Side-chain replacements in a minibinder against an actinomycete HAD-superfamily hydrolase

A protein surface that mixes nonpolar side chains with charged groups and exposed backbone sets a binder a difficult chemical problem, because the hydrocarbon has to be covered without stranding polar atoms away from water. Such a surface was the site studied here, on a Cof-subfamily hydrolase of the haloacid dehalogenase (HAD) superfamily, subfamily IIB, from Actinomycetes. All structures and effects were computed, and none was measured experimentally.

The target sequence was: MSSPAPAVSVLDDLAPGALAGVRLVVSDLDGTLLAPDRTLPSSTGGLVADLVAAGLTFVPASGRAHASQAELFAEVPLVDTYIADNGAVLVEHGEARATGTLDESLVRELVDAVREYARAEGRRATAVVCGVDSAWVEVDGEIWDEALHYHPTLTRVARLEDVTDDVIKVAIIDLESTEAVDRDVLVHFADRAQVTRSGTHWADVTAFGVTKGQALRDLQARLGVGPDQTAVFGDHLNDLEMFGEATHSFAVAHAQPEVAAIARHQLPDVVEPVQAVMRRILDDVASQG

The starting binder, a helical protein of 63 residues, was: LNYDKMSAASKIYYLALKQLRFILASGGGDEDSPEVQAFKARIQAYYDANKDDPEFRRVADQL

Computed backbone of the complex, before any changes:
């Protein structure tokens, strides 16, 4: 008996044709489908084209803004439907819309609290107000450069209160760490909004119920596909709700223990095993048809 | 129950059970297959690891 080969052992455990009913393939990007250097593997375009030719829909689902995802898939124009901003934005055939927004008064209170935190603590910290297509910030310098990395459509404004667009998210950057702003500021908003520390220097505030999973449910309804027709791939806590919307959930090798615990299937690595499952989906669909 | 207010452990258990229900209801997999049985075992292990947390136990008892 071969040791469970990293990429293929889960596929060997599936019954013949087990994935033949899949019509919707949803994949996280960073840490799942993207190479470690965060590039799209060259084979992805061909594989997506094969999925579409077989009648399936392929959808990236990421914390990245939809403009960033569209840039990644510039050479794969068949990918025109995205779950973006961790589910706060759904793009269908190039048309973006918010799935949930923050109240104007909540945004103002939060921005004001972050300003006072930055001033009182002497922190290089700011709020970033995010809409569907744009993000706004009051600062420049190092914080601007950090924010621009995540929001390529960033605009500097004198006052964030002057933003009139619907707000899907308020991000908080603290160049030292978000631990203090989370403890001293964001805790006071946790009963009114979702507060997530997205990294050492980033925290996100979104409306309750805004998840990749909620956006996936909306998409499933629009496409007329159910959980038994959906396969999802991911690695991080922000993928948990997506897993709950699919009968075929795949956690990749570096998945957080909590994510691995609830995924139906475990993969031994990023990228290549994900593509192997997608190829198996194609094979199963073709053998039924 | 309000999913948004659940602890992380409770959310994870809830979502795992949701998937299992889809599998059992829709025929999305053979219930008797070794793979589905392994999934059920992971769900049980997760419950066993968290059942001493009062919030988790309260939520799990309602599921």
């Amino acid at each position: 008996m071969s040791s469970p080969a990293p990429a293929v052992s889960v596929l060997d455990d599936l019954a013949p044709g087990a994935l033949a009913g899949v019509r919707l393939v949803v994949s996280d990007l960073d840490g799942t489908l993207l190479a470690p250097d965060r590039t799209l593997p060259s084979s992805t375009g061909g594989l997506v084209a094969d999925l579409v030719a077989a009648g399936l829909t392929f959808v990236p689902a990421s914390g990245r803004a939809h403009a960033s995802q569209a840039e990644l898939f510039a050479e794969v124009p068949l990918v025109d439907t995205y779950i973006a901003d961790n589910g706060a934005v759904l793009v269908e055939h190039g048309e973006a819309r918010a799935t949930g927004t923050l109240d104007e008064s909540l945004v103002r209170e939060l921005v004001d609290a972050v300003r006072e935190y930055a001033r009182a603590e002497g922190r290089r910290a700011t709020a970033v107000v995010c809409g569907v297509d744009s993000a706004w910030v009051e600062v420049d310098g190092e914080i601007w450069d950090e924010a621009l990395h995540y929001h390529p459509t960033l605009t500097r404004v004198a006052r964030l209160e002057d933003v009139t667009d619907d707000v899907i998210k308020v991000a908080i950057i603290d160049l030292e760490s978000t631990e203090a702003v989370d403890r001293d500021v964001l805790v006071h908003f946790a009963d009114r909004a979702q507060v997530t520390r997205s990294g050492t220097h980033w925290a996100d505030v979104t409306a309750f119920g805004v998840t990749k999973g909620q956006a996936l449910r909306d998409l499933q309804a629009r496409l007329g596909v159910g959980p038994d027709q959906t396969a999802v791939f991911g690695d991080h806590l922000n993928d948990l709700e997506m897993f709950g919307e699919a009968t075929h959930s795949f956690a990749v090798a570096h998945a957080q223990p909590e994510v691995a615990a609830i995924a139906r299937h475990q993969l031994p690595d990023v990228v290549e095993p994900v593509q192997a499952v997608m190829r198996r989906i194609l094979d199963d669909v073709a053998s039924q048809g | 129950l309000n999913y948004d207010k659940m602890s992380a452990a409770s959310k994870i258990y809830y979502l795992a059970l949701k998937q299992l229900r889809f599998i059992l209801a829709s025929g999305g997999g053979d219930e008797d297959s070794p793979e589905v049985q392994a999934f059920k075992a992971r769900i049980q292990a997760y419950y066993d690891a968290n059942k001493d947390d009062p919030e988790f136990r309260r939520v799990a008892d309602q599921l």

Each mutant was made from the running best and compared with it. Below, residues numbered up to 63 belong to the binder, and all higher numbers belong to the target.

The first mutant combined Asp4 to Tyr with Leu15 to Val. Asp4, in the N-terminal loop, had touched target Phe208 and hydrogen-bonded to the Gly209 backbone, while Leu15, in helix 1, had rested on Leu240, Glu241 and Gly244. The pair was predicted to be beneficial and became the running best. Tyr4 lay against Phe208 and Gly209, Val15 met Leu240 and Phe243, and binder Ile12 reached Leu237. Closer nonpolar packing may have been responsible, although neither replacement could be credited alone.

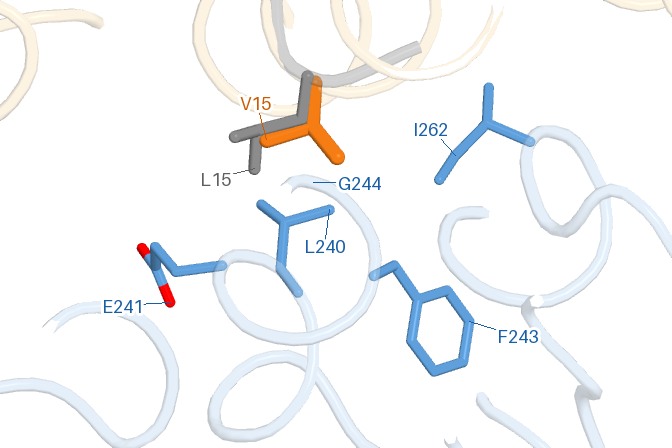
Leu15 to Val beside target Leu240, Glu241 and Phe243, with the old side chain gray, the new one orange and target residues blue. These views use one predicted model apiece and draw its polar contacts as dashes; the discussion ignores those that don't recur across predictions.

Arg42 to Lys altered a helix 2 residue that had hydrogen-bonded to the target backbone at Ala261, Ala263 and Arg264. Predicted affinity was essentially unchanged, and arginine was retained. Lysine bonded to the backbone of Ala260 and Ala263 and touched Ala261, suggesting that another long, cationic donor could serve here.

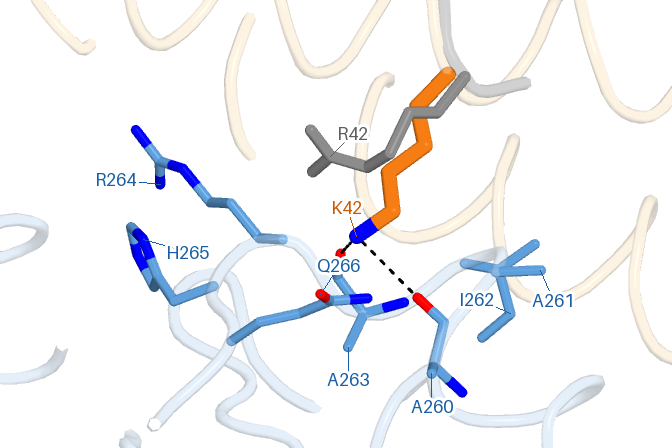
Arg42 to Lys near target Ala260, Ala261, Ala263 and Arg264.

Arg42 to Lys was then paired with Lys11 to Leu, at a helix 1 position that had only grazed target Leu240. This mutant was predicted to diminish binding greatly. Leu11 settled against Leu240, but binder Tyr3 lost its hydrogen bond and packing with target Glu241. Since Lys42 alone had been neutral, Leu11 was the likely cause, perhaps through displacement of the N-terminal loop.

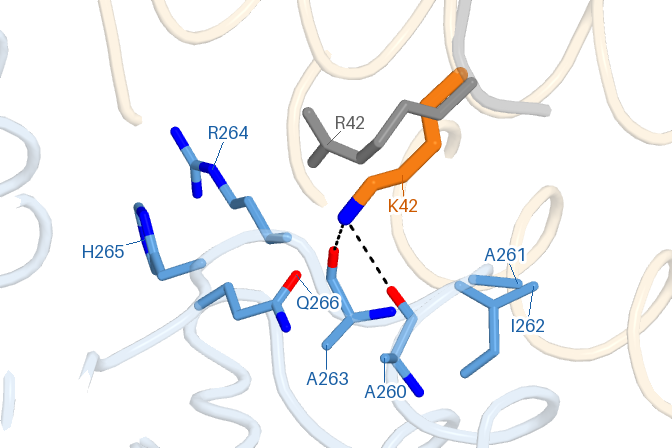
Arg42 to Lys with the target segment from Ala260 to Gln266.

Ala16 to Met lengthened a helix 1 side chain that had touched target Ile262. The replacement was expected to help and was carried forward. Methionine covered Ala261 as well as Ile262, while binder Lys18 gained a hydrogen bond to the Gly244 backbone and Gln19 moved its backbone bonding from Ile262 to Phe243 and Ala246. The flexible, nonpolar chain probably filled space that alanine had left open.

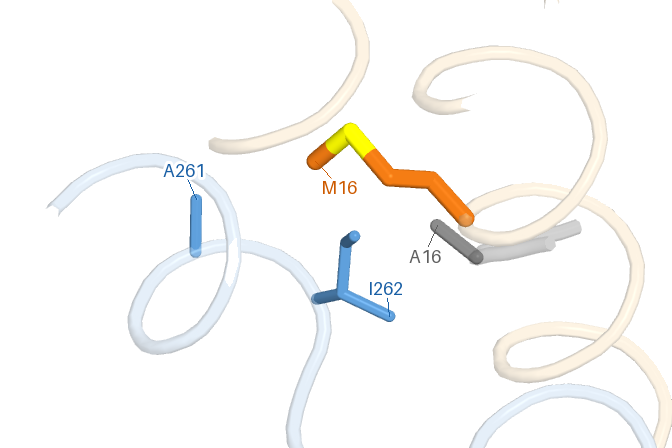
Ala16 to Met beside target Ala261 and Ile262.

The next mutant carried Tyr3 to Gly, Val15 to Glu and Ile23 to Glu. Tyr3 had bonded to target Glu241, Val15 had sat among Leu240, Phe243 and Ile262, and Ile23, farther along helix 1, had leaned on Arg264. Predicted affinity was far lower, and no reliable complex could be modelled. Burying a carboxylate at position 15 and removing the tyrosine were both plausible costs, but they could not be separated.

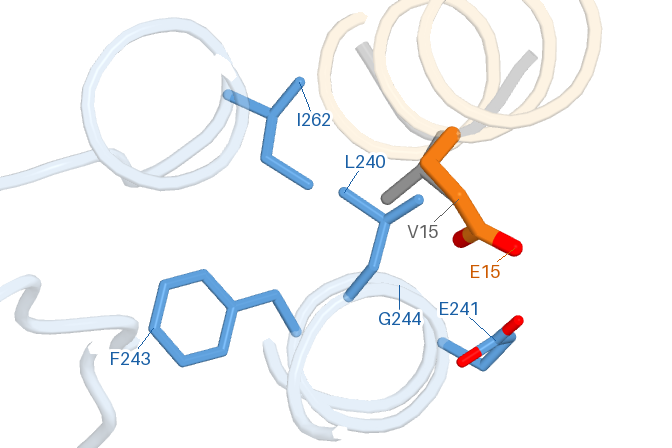
Val15 to Glu among target Leu240, Phe243 and Ile262.

Val15 to Asn and Arg42 to Pro changed the same nonpolar contact together with the arginine, which now bonded to the backbone of target Ala260, Ala261 and Ala263. The combination was predicted to be strongly deleterious. Asn15 still touched Leu240 and Ile262 but not Phe243, and Pro42 made no lasting contact. An amide probably suited this patch poorly, while proline could donate no hydrogen bond and may have distorted helix 2.

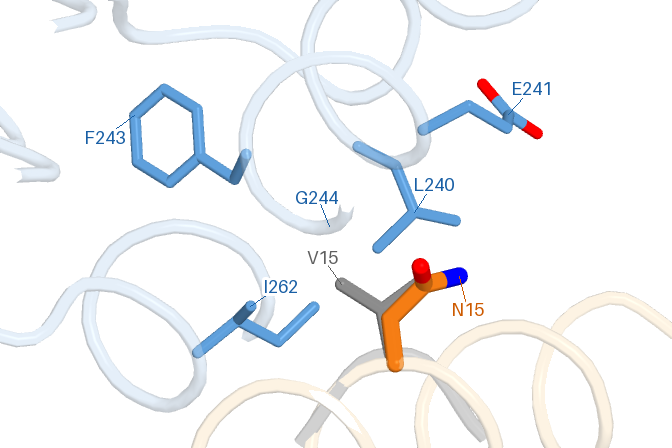
Val15 to Asn with target Leu240, Phe243 and Ile262.

Phe22 to Val was made alongside Glu35 to Arg. The helix 1 phenylalanine had spread over target Pro227 and the stretch from Gly244 to Thr247, and Glu35, in helix 2, had formed a salt bridge with Arg264. These replacements were expected to hurt severely, and the binder could not be placed with confidence. Valine was presumably too small to cover the ring's footprint, and the reversed charge may have repelled Arg264.

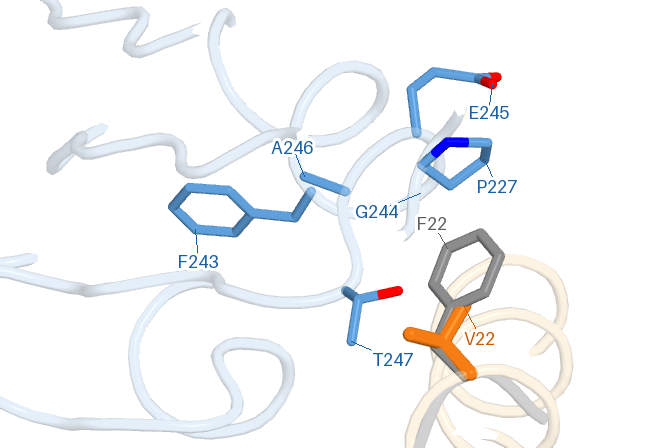
Phe22 to Val, superimposed on the earlier design's pose, near target Pro227 and Gly244 to Thr247.

Another mutant joined Tyr4 to Ser, Glu35 to Lys and Arg42 to Lys. Tyr4 had contacted target Phe208, Gly209 and Thr211, Glu35 had paired with Arg264, and Arg42 had held the nearby backbone. A large fall in affinity was predicted, again without a dependable binding geometry. Lys42 had been tolerated earlier, so suspicion fell on the lost ring or on the positive charge at position 35, a feature shared with the preceding mutant.

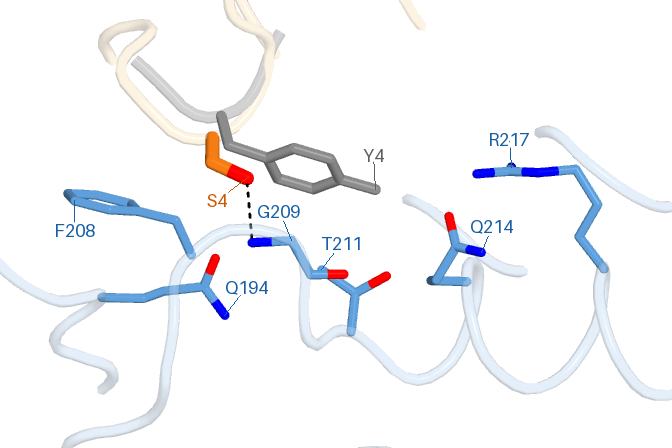
Tyr4 to Ser near target Phe208, Gly209 and Thr211.

Lys5 to Val and Gln19 to Ile replaced a loop residue touching target Phe208 and a helix 1 residue hydrogen-bonded to Ser249 and the backbone of Phe243 and Ala246. Together they were predicted to diminish binding sharply. Val5 kept the Phe208 contact, whereas Ile19 merely rested on Ile262. Loss of the glutamine's hydrogen bonds, which a hydrocarbon side chain cannot make, was the likelier explanation.

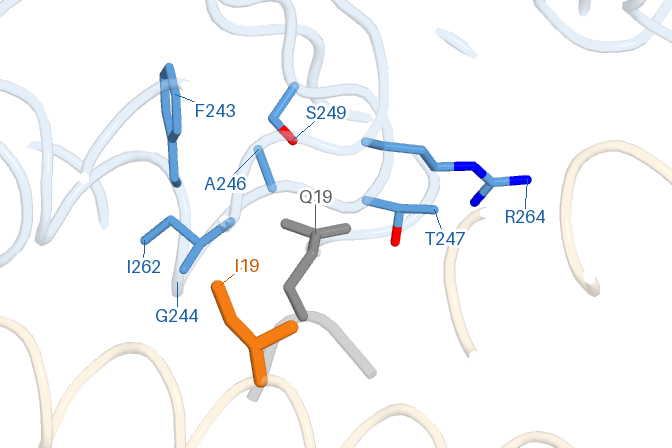
Gln19 to Ile among target Phe243, Ala246, Ser249 and Ile262.

Tyr4 to Arg and Ile23 to Val changed the ring lying on target Phe208, Gly209 and Thr211 and the side chain next to Arg264. Predicted affinity was lower. Arg4 retained Phe208 and Gly209 but not Thr211, binder Lys5 left Phe208, and Val23 still reached Arg264. Thinner packing at either position could have accounted for the decline.

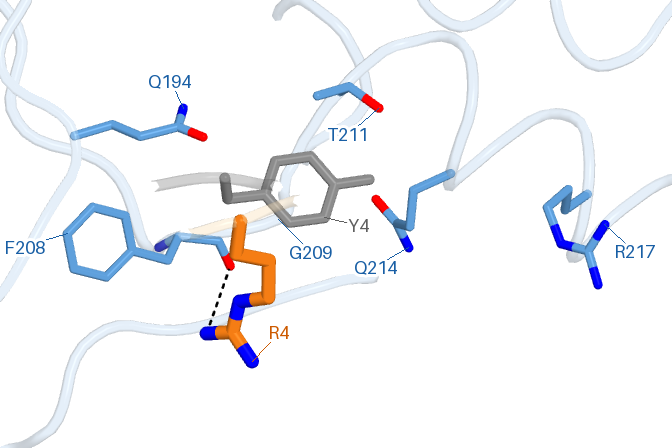
Tyr4 to Arg beside target Phe208, Gly209 and Thr211.

Lys18 to His accompanied Arg42 to Gln at the backbone-binding position. Lys18, in helix 1, had bonded to target Gly244 and formed a salt bridge with Glu245, despite lying near the similarly charged Arg217. The mutant was predicted to be highly deleterious. His18 scarcely reached Gly244, and Gln42 bonded only to Ala261. Both shorter side chains apparently lacked the reach and charge of their predecessors.

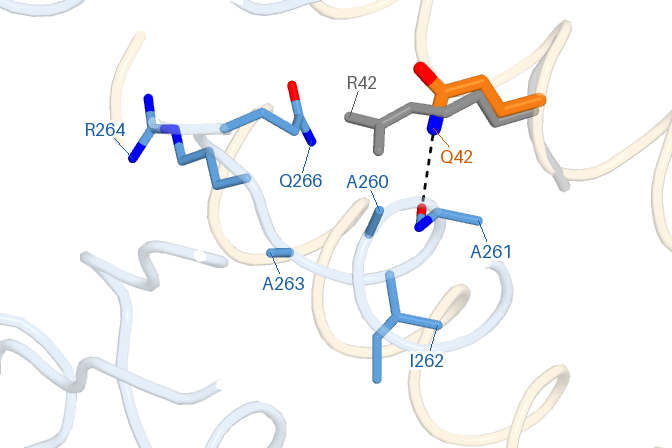
Arg42 to Gln near target Ala260, Ala261 and Ala263.

Tyr4 to Asp and Val15 to Leu restored the starting residues beside target Phe208 and Leu240, respectively, while Ser26 to Asp changed a helix 1 residue hydrogen-bonded to Arg264. The set was predicted to boost binding and became the running best. Asp4 touched Phe208, Leu15 met Leu240, Glu241 and Ile262, and Asp26 lay against Thr247 and formed a salt bridge with Arg264. Because the other replacements undid an earlier favorable pair, the new salt bridge was a plausible source of the gain, though it was never tested alone.

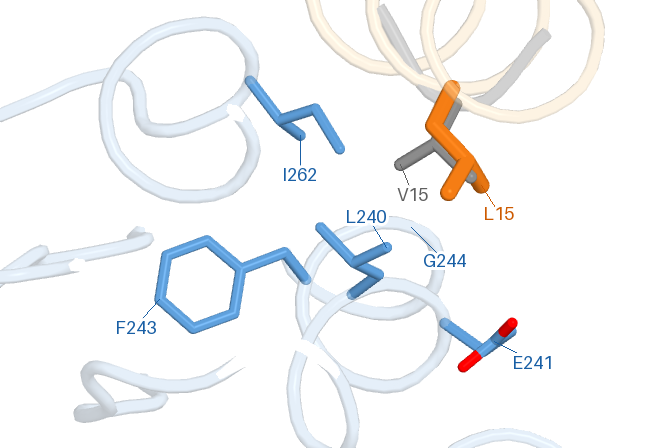
Val15 to Leu among target Leu240, Glu241 and Ile262.

Tyr3 to His and Arg42 to Leu altered the partners of target Glu241 and of the backbone around Ala261. Predicted affinity was much lower. Neither new residue held a stable contact, and a new salt bridge between binder Lys11 and Glu241 evidently did not compensate. Histidine may have been too short to replace the phenol, and leucine offered no side-chain donor.

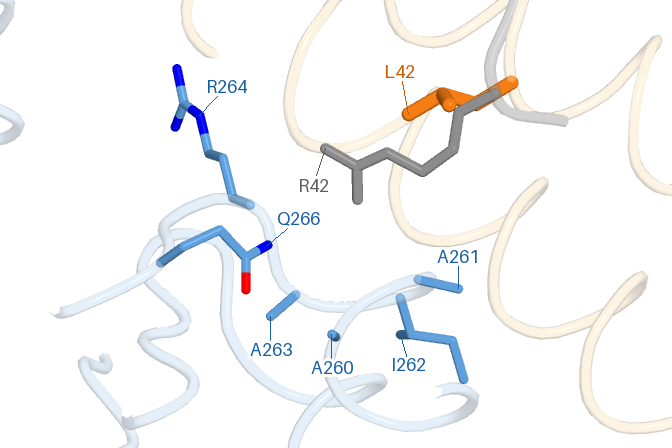
Arg42 to Leu with target Ala260, Ala261 and Ala263.

Asp4 to Thr, beside target Phe208, was combined with Arg42 to Glu, which reversed the charge facing the target backbone. This pair was expected to hurt. Thr4 stayed on Phe208, but Glu42 had no persistent partner, and binder Phe39 lost contact with Ile262. The likely reason was that a carboxylate cannot donate hydrogen bonds to backbone carbonyls.

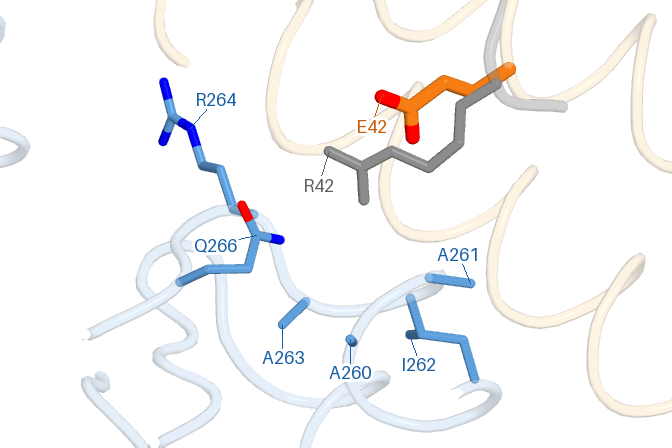
Arg42 to Glu near target Ala260, Ala261, Ile262 and Ala263.

Asp4 to Tyr revisited the Phe208 contact, this time with Gln62 to Arg at a helix 3 position that had not engaged the target. The mutant was predicted to be neutral and was not kept. Tyr4 met Gly209 and Thr211 instead of Phe208, and Arg62 remained unengaged, suggesting that tyrosine offered no clear advantage in this background.

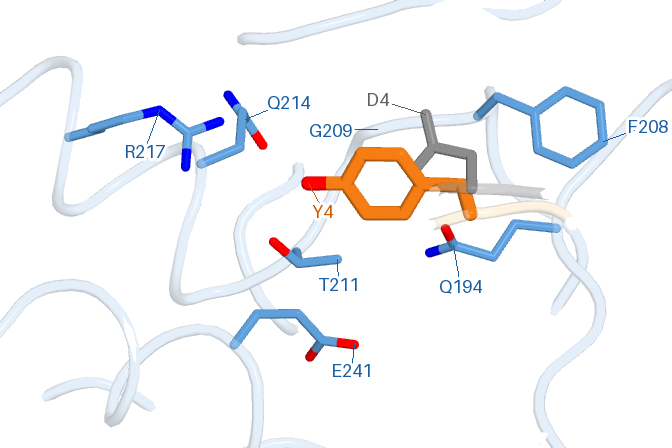
Asp4 to Tyr beside target Phe208, Gly209 and Thr211.

The best design overall was therefore the twelfth mutant, which differed from the start only by Ala16 to Met and Ser26 to Asp. Its interface was modelled with confidence, and its predicted affinity was far higher than that of the starting binder.

Its sequence was: LNYDKMSAASKIYYLMLKQLRFILADGGGDEDSPEVQAFKARIQAYYDANKDDPEFRRVADQL

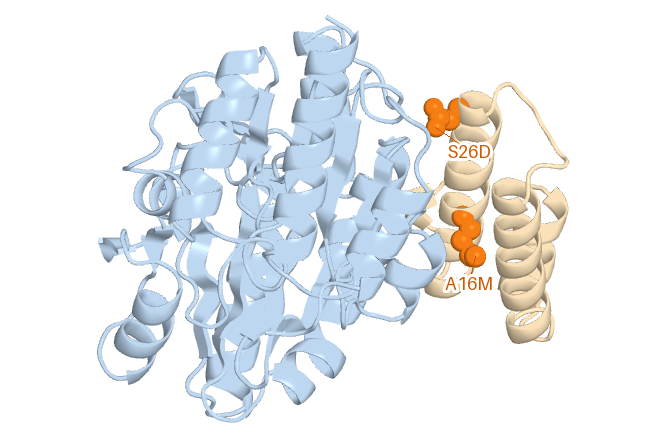
The final complex, with the target pale blue, the binder pale orange and the side chains that differ from the start as orange spheres.

Taken together, the predictions favored a nonpolar center, with binder Ile12, leucine or valine at 15, Met16 and Phe39 covering the target around Leu240, Ala261 and Ile262, and the Phe22 ring lying by Pro227. Around it they favored matched polar groups: Tyr3 for Glu241, Lys18 for Glu245, Gln19 for Ser249 and the nearby backbone, acids at 26 and 35 for Arg264, and arginine or lysine at 42 for the backbone around Ala260 and Ala263. Position 4 accepted either aspartate or tyrosine. The predictions disfavored leucine at 11, polar residues at 15, positive charge at 35, loss of the cationic donor at 42, and shorter side chains at 3, 18, 19 and 22, although most of that evidence came from mutants with several replacements.